Nanobody variants against a Sphingomonas antibiotic biosynthesis monooxygenase

The target is an antibiotic biosynthesis monooxygenase from Sphingomonas.

Target sequence: MDGARFLRIGGRFMPRHRGGQVMLIVTGAVIAAPDTVDTIVAEAARHVAQSRTERGCIAHAWHRDPDDPLRIVFLERWTDMAALRTHFAHPGSARFMTTMRGHAQAIEPIEIFEAMPVAP

Starting nanobody, numbered sequentially along the chain: QVQLQESGGGLVQAGGSLRLSCAASGGTAVIFHMAWFRQAPGKAREFAAGISVFSGSTDYEDSVKGRFTISRDNAKNTMYLQMNSLKPEDTAVYYCAADTGGRGTVGRKPSDYDYWGKGTQVTVSS

The two are predicted to dock like this:
């Protein structure tokens, strides 16, 4: 059996290279208010720290947008969709989302991209 | 933009059953929760049932609990509402709603959802 010669990317099947694997990139952001930004940042830090302990989390980070100090940006990398689905179902993720809903002026939609590392 | 398409409404006698479907398509935003709302003539749009896409947790308005079952087929990106033991009081336009902004749990208010279908009529006759 050829096994894992093909991967599904964006609804298409693609050849799987030896030593290369598809990963997932997740983006998101929340817009704080001046009186809620400290609460949002504290919860972002707790959520990121917990996420980094989860199986399949390659990276998870939060940053302030330098052009909008109330915009808190998230960038994540995950090994596969099963890991990411487990993360989205985690009680810690539910807590994070509840806090953002209660304190953010706006929440930008979360987006997931399939990606493959490339050599320069 | 996420697009939601309801189907499965119709006319049924009291005691009967219907199954509503809501297919989600379009857009790149992740859907975290989906729900059915209903609006009877002259009344506000009210929560009936909701489901968390990733955890599978469900929530039901008291008057439909035990009679309605919400479910989801992830492969088809489609939510279902199985409605059993229908009563004339269940007569309404049923709307599918989706939350892409993220919530901790299923929301019960229309303002908790950012995408809506056009609705499907359910009429329960005596």
């Amino acid at each position: 059996m050829d096994g894992a010669r093909f991967l599904r990317i964006g609804g298409r099947f693609m050849p799987r290279h030896r030593g290369g694997q598809v990963m997932l990139i997740v983006t998101g952001a929340v817009i704080a208010a001046p009186d809620t930004v400290d609460t949002i940042v504290a919860e972002a830090a707790r959520h990121v720290a917990q996420s980094r302990t989860e199986r399949g989390c390659i990276a998870h980070a939060w940053h302030r947008d330098p052009d909008d100090p109330l915009r808190i940006v998230f960038l994540e990398r995950w090994t596969d969709m099963a890991a990411l689905r487990t993360h989205f179902a985690h009680p810690g993720s539910a807590r994070f989302m509840t806090t953002m809903r209660g304190h953010a002026q706006a929440i930008e939609p979360i987006e997931i991209f399939e990606a493959m590392p490339v050599a320069p | 933009q996420v697009q939601l398409q309801e189907s499965g409404g119709g006319l049924v006698q009291a005691g009967g059953s219907l199954r509503l479907s809501c297919a989600a398509s379009g857009g790149t935003a992740v859907i975290f929760h989906m729900a059915w709302f209903r609006q009877a003539p002259g009344k506000a749009r009210e929560f009936a049932a909701g489901i968390s896409v990733f955890s599978g947790s469900t929530d039901y308005e008291d008057s439909v609990k035990g009679r309605f079952t919400i479910s989801r087929d992830n492969a088809k990106n489609t939510m279902y509402l199985q409605m059993n033991s229908l009563k004339p009081e269940d007569t309404a336009v049923y709307y599918c709603a989706a939350d892409t902004g993220g919530r901790g749990t299923v929301g019960r208010k229309p303002s908790d959802y950012d995408y809506w279908g056009k609705g499907t009529q359910v009429t329960v006759s005596s």

All structures and effects described here are computed predictions for the binding interface, not measurements.

The first variant, p.Phe54Asp in the nanobody's CDR2, is predicted to diminish binding greatly. Phe54 packs against the target's helical residues Arg85, Phe88 and Ala89, whereas with Asp54 no reliable bound arrangement emerges. An acid might seem a natural partner for Arg85, but this patch probably needs the broad nonpolar surface of the ring. Phe54 stays.

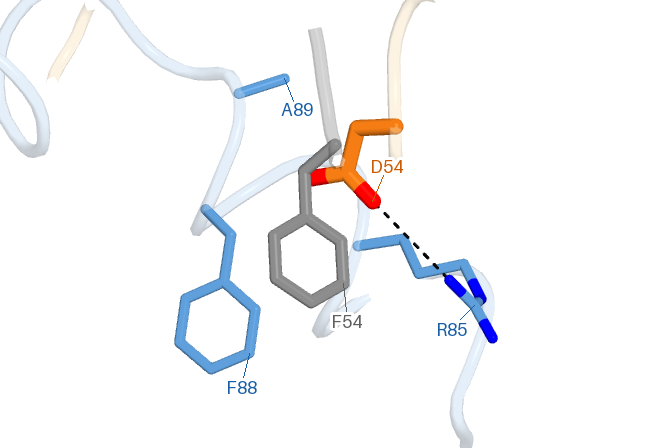
The p.Phe54Asp change beside target Arg85, Phe88 and Ala89, with the old side chain gray, the new one orange and target residues blue. Throughout, dashed lines are the polar contacts of just the one model drawn; the description keeps to bonds found in a majority of the models.

In CDR1, p.His33Gly scores above the starting design. Neither histidine nor glycine makes a stable contact with the target, so the contacts do not explain the gain. Removing the side chain may let the neighboring loops settle differently. This variant becomes the best design so far.

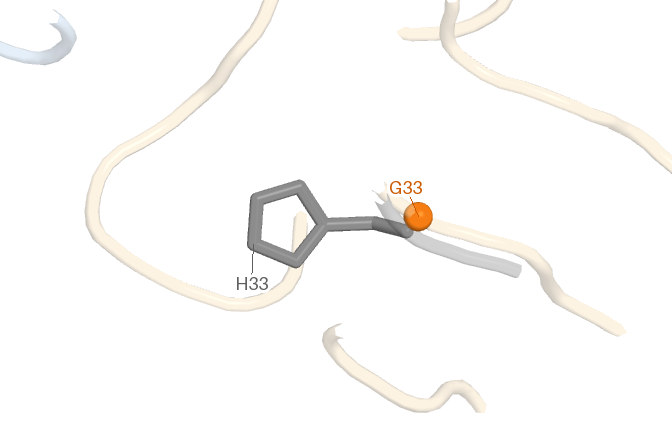
The p.His33Gly change, with no target residue close enough to draw.

Next door, p.Phe32Trp is predicted to be severely damaging. Both rings rest against the same hydrophobic target residues, Phe88, Met97 and Ile110, so no lost partner accounts for the drop. The larger indole may fit poorly in the binder as it stands, and the change is not kept.

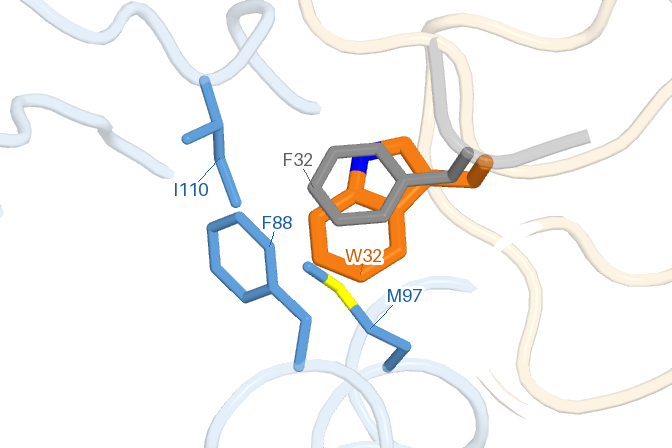
The p.Phe32Trp change with target Phe88, Met97 and Ile110.

The CDR3 change p.Arg103Leu scores below the best design so far. The binder's Arg103 lies against the target's Arg101, bringing like charges together. Leucine removes that pairing and keeps the packing, but the backbone hydrogen bond from binder Gly102 to target Arg101 disappears. In this setting, losing the bond may cost more than relieving the repulsion gains. Arg103 remains.

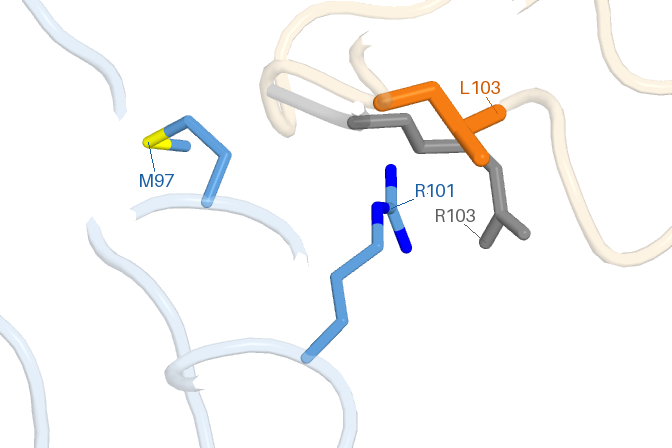
The p.Arg103Leu change with target Met97 and Arg101.

Back in CDR2, p.Ser55Thr is predicted to boost binding. Serine only grazes the target's Ala89, while threonine packs against it. The extra methyl group plausibly fills a small gap beside this nonpolar helix residue, adjacent to binder Phe54. Thr55 joins Gly33 in the best design so far.

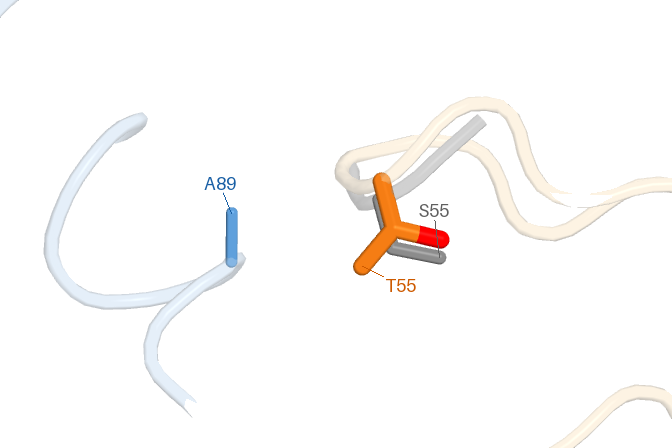
The p.Ser55Thr change with target Ala89.

With Thr55 in place, p.Arg103Leu is tried again and is predicted to diminish binding. Leucine still lies against target Arg101, and binder Gly102 again loses its hydrogen bond to that residue. This time binder Phe32 also comes away from target Met97, suggesting that the disturbance reaches beyond CDR3. The change is dropped.

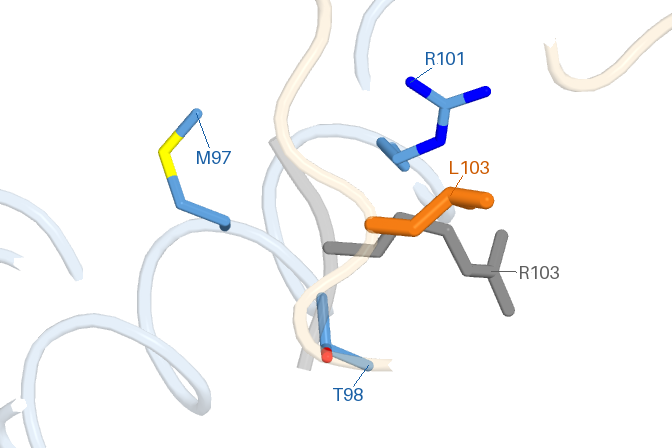
The p.Arg103Leu change with target Met97, Thr98 and Arg101.

Combining p.Gly102Gln and p.Arg103Ile in CDR3 gives a variant that scores far below the best design so far. Gln102 packs against target Arg101 but lacks the backbone hydrogen bond that glycine makes. Ile103 lies on the target's Ser93, Ala94 and Met97 instead of Arg101, and binder Phe32 loses touch with Met97. The loop appears to shift into a poorer position, though neither change can be blamed individually. Both are discarded.

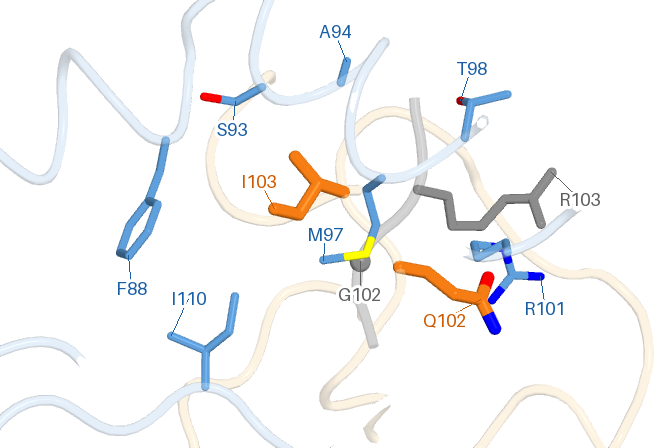
The p.Gly102Gln and p.Arg103Ile changes with target Phe88, Ser93, Ala94, Met97, Thr98, Arg101 and Ile110.

Together, p.Ser52Tyr in CDR2 and p.Gly101Leu and p.Arg103Leu in CDR3 are predicted to be advantageous. Tyr52 just reaches target Met97, where serine has no stable contact. The binder's Gly101 only brushes the target's Arg101 and Ile107, but Leu101 packs on Ile107 in a strand and Pro109 in a loop, both suitable nonpolar partners.

Leu103 keeps the packing on target Arg101 without the like charge, and its backbone now hydrogen-bonds to target Thr98. Binder Asp112 gains a backbone hydrogen bond with Arg101, and the Gly102 bond survives. Since Leu103 alone scores lower in the earlier designs, its value seems to depend on its surroundings. The credit belongs to the set, and all three changes are carried forward.

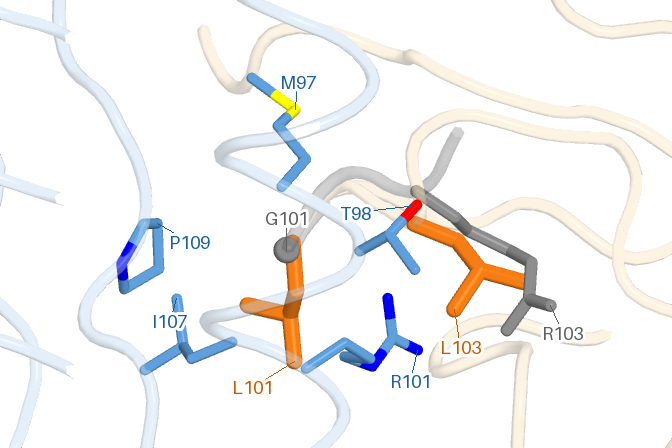
The p.Gly101Leu and p.Arg103Leu changes with target Met97, Thr98, Arg101, Ile107 and Pro109.

Predicted binding falls sharply with p.Leu101Asn in CDR3. Asparagine is close to leucine in size but polar, and it gives up the packing on target Ile107 and Pro109 for glancing contact with Met97, Arg101 and Ile107. The backbone hydrogen bonds linking binder Gly102 and Asp112 to target Arg101, and binder Leu103 to target Thr98, all vanish. New packing of binder Val30 on target Glu111 and framework Asn74 on target Arg85 does not compensate. Leu101 probably anchors the loop so that its neighbors can bond, and it is retained.

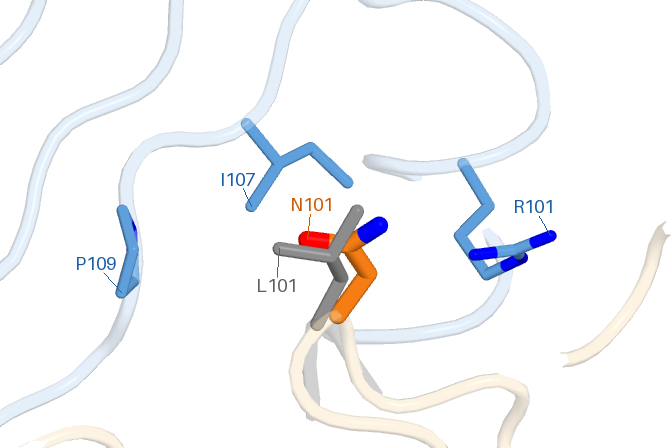
The p.Leu101Asn change with target Arg101, Ile107 and Pro109.

Further along CDR3, p.Val106Thr is predicted to be tolerated, scoring about level with the best design so far. The side chains have similar shapes and neither has a lasting contact with the target, which may be why the added hydroxyl matters little. With no gain, Val106 stays.

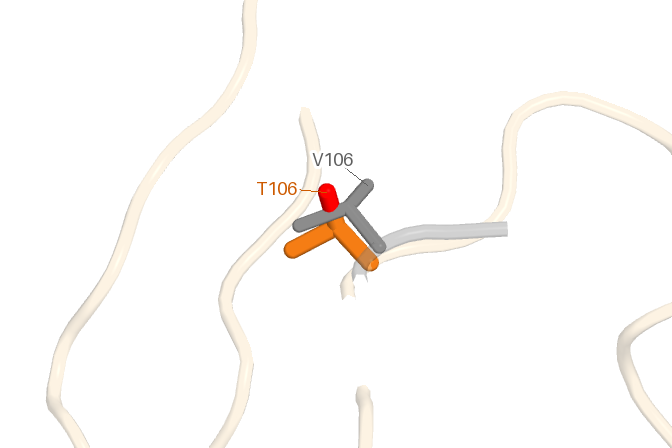
The p.Val106Thr change, with no target residue near enough to show.

A variant carrying p.Phe32Val in CDR1 with p.Leu101Pro and p.Gly102Ala in CDR3 is predicted to diminish binding drastically. No dependable complex is modelled, so the new contacts cannot be read. The original residues supply packing on target Phe88, Met97 and Ile110, packing on Ile107 and Pro109, and a hydrogen bond to Arg101, respectively. Valine offers less surface than phenylalanine, while proline and alanine restrict the backbone, so any of them could contribute. None is kept.

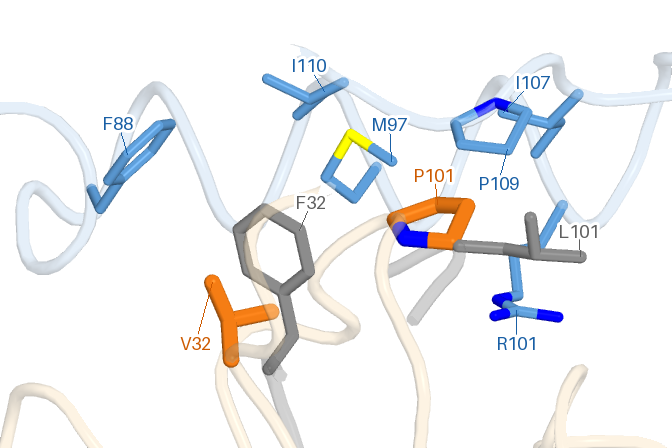
The p.Phe32Val and p.Leu101Pro changes with target Phe88, Met97, Arg101, Ile107, Pro109 and Ile110.

Near the end of CDR3, p.Tyr113Asn scores far below the best design so far. Tyrosine only skims target Arg101, and asparagine makes no stable contact. So small a loss hardly explains the result, and the ring may instead support the shape of the binder's own loop. Tyr113 is retained.

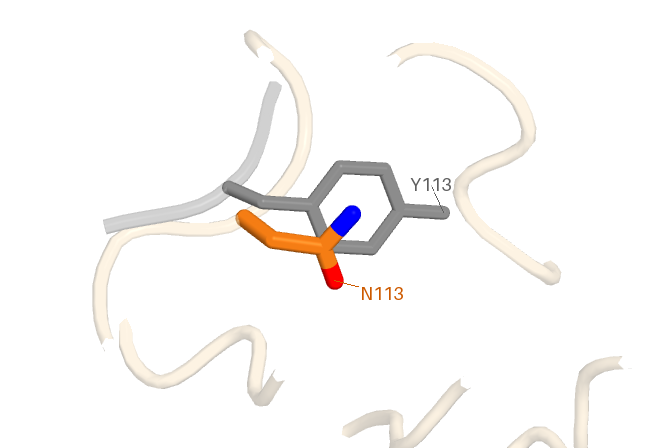
The p.Tyr113Asn change, with no target residue within drawing range.

Pairing p.Phe32Trp in CDR1 with p.Ser57Ala in CDR2 is predicted to boost binding. Trp32 has the same target partners as phenylalanine, Phe88, Met97 and Ile110, and position 57 has no stable contact either way. The gains appear elsewhere: binder Ala29 now packs on target Pro109, binder Val30 on target Phe88, and binder Leu101 on target Arg101, suggesting a closer overall fit. Tryptophan's reversal from its earlier showing could reflect Ala57, the changes accepted in between, or both. The pair enters the best design so far.

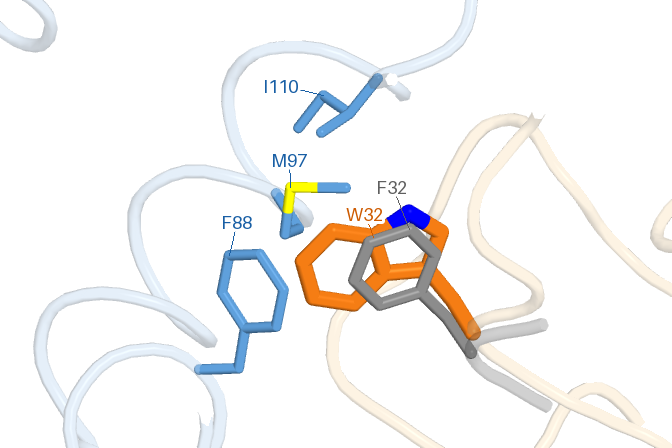
The p.Phe32Trp change with target Phe88, Met97 and Ile110.

In CDR3, p.Gly104Ser is predicted to be strongly damaging. Glycine sits lightly against the target helix at Ala94, Met97 and Thr98. Serine packs on Ala94 and hydrogen-bonds to Thr98, and binder Thr100 gains contact with target Pro109. However, binder Leu103 loses its backbone bond to Thr98, and binder Leu101 leaves target Arg101. Even a small side chain seems to displace the loop, trading existing contacts for less useful ones. Gly104 stays.

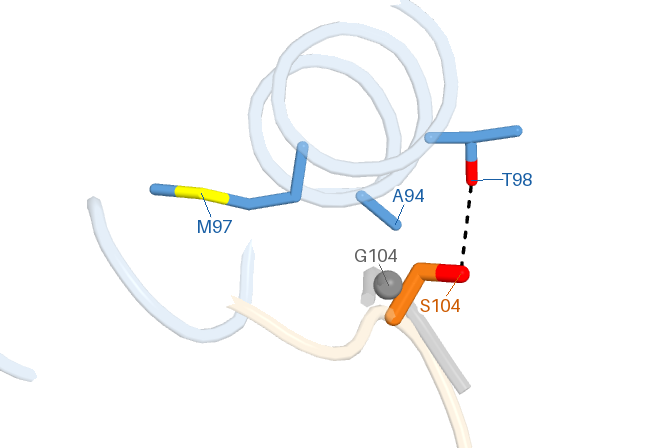
The p.Gly104Ser change with target Ala94, Met97 and Thr98.

The CDR3 change p.Ser111Arg leaves predicted binding essentially unchanged. Both residues make only marginal contact with target Arg101, so the added positive charge can probably stay clear of it. The change is not adopted.

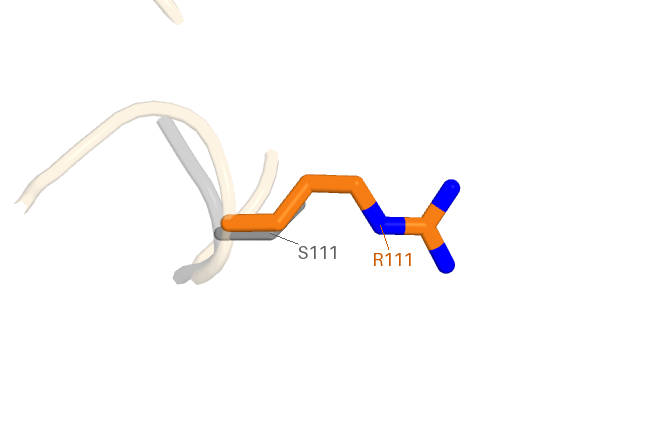
The p.Ser111Arg change, with no target residue close enough to draw.

With p.Gly104Leu, the design scores far below the best design so far. Glycine's light contact with target Ala94, Met97 and Thr98 gives way to a model with no trustworthy binding position. Polar serine and nonpolar leucine both fare badly here, pointing to a lack of room or a backbone shape that needs glycine. Gly104 is kept.

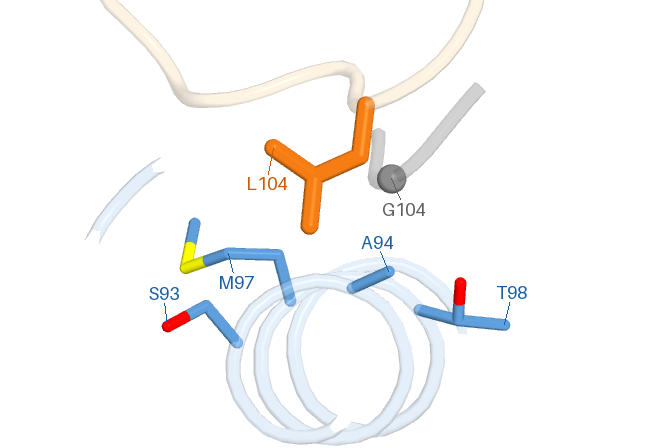
The p.Gly104Leu change with target Ser93, Ala94, Met97 and Thr98.

The best design overall carries p.Phe32Trp, p.His33Gly, p.Ser52Tyr, p.Ser55Thr, p.Ser57Ala, p.Gly101Leu and p.Arg103Leu. It scores far above the starting nanobody, and its interface is predicted with confidence.

Final sequence: QVQLQESGGGLVQAGGSLRLSCAASGGTAVIWGMAWFRQAPGKAREFAAGIYVFTGATDYEDSVKGRFTISRDNAKNTMYLQMNSLKPEDTAVYYCAADTLGLGTVGRKPSDYDYWGKGTQVTVSS

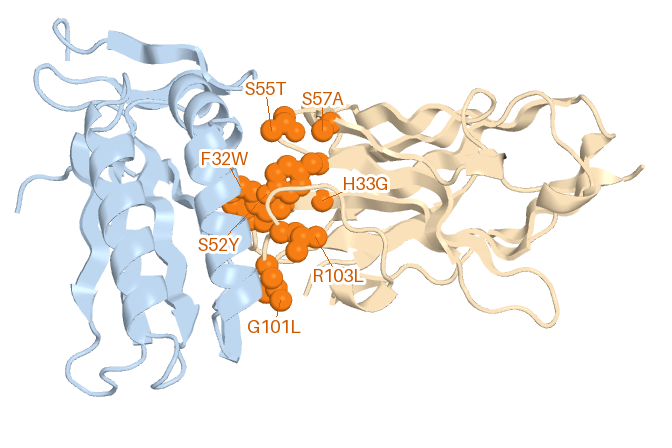
The final complex, with the target pale blue, the binder pale orange and side chains that differ from the start as orange spheres.

Against this target, the predictions favor nonpolar packing supported by backbone hydrogen bonds. Binder position 32 suits an aromatic ring against target Phe88, Met97 and Ile110, with tryptophan favored only in the later combination. Binder Phe54 covers target Arg85, Phe88 and Ala89, helped by Thr55 on Ala89, and binder position 101 favors a hydrophobic side chain such as leucine against target Ile107 and Pro109. Though never varied, binder Thr28 hydrogen-bonds to target Glu111, and binder Val30 packs on target Phe88, Ile110 and Ile112 while pairing its backbone with Ile110.

The target's Arg101 is the polar hub, forming a salt bridge with binder Asp99 and backbone hydrogen bonds with binder Gly102 and Asp112. Leucine at binder position 103 is favored alongside Tyr52 and Leu101, where its backbone reaches target Thr98. The predictions argue for keeping Tyr113 and probably Gly102, and for avoiding aspartate at 54, asparagine at 101 and any side chain at 104. They also disfavor changes that add a local contact at the cost of CDR3's backbone hydrogen bonds.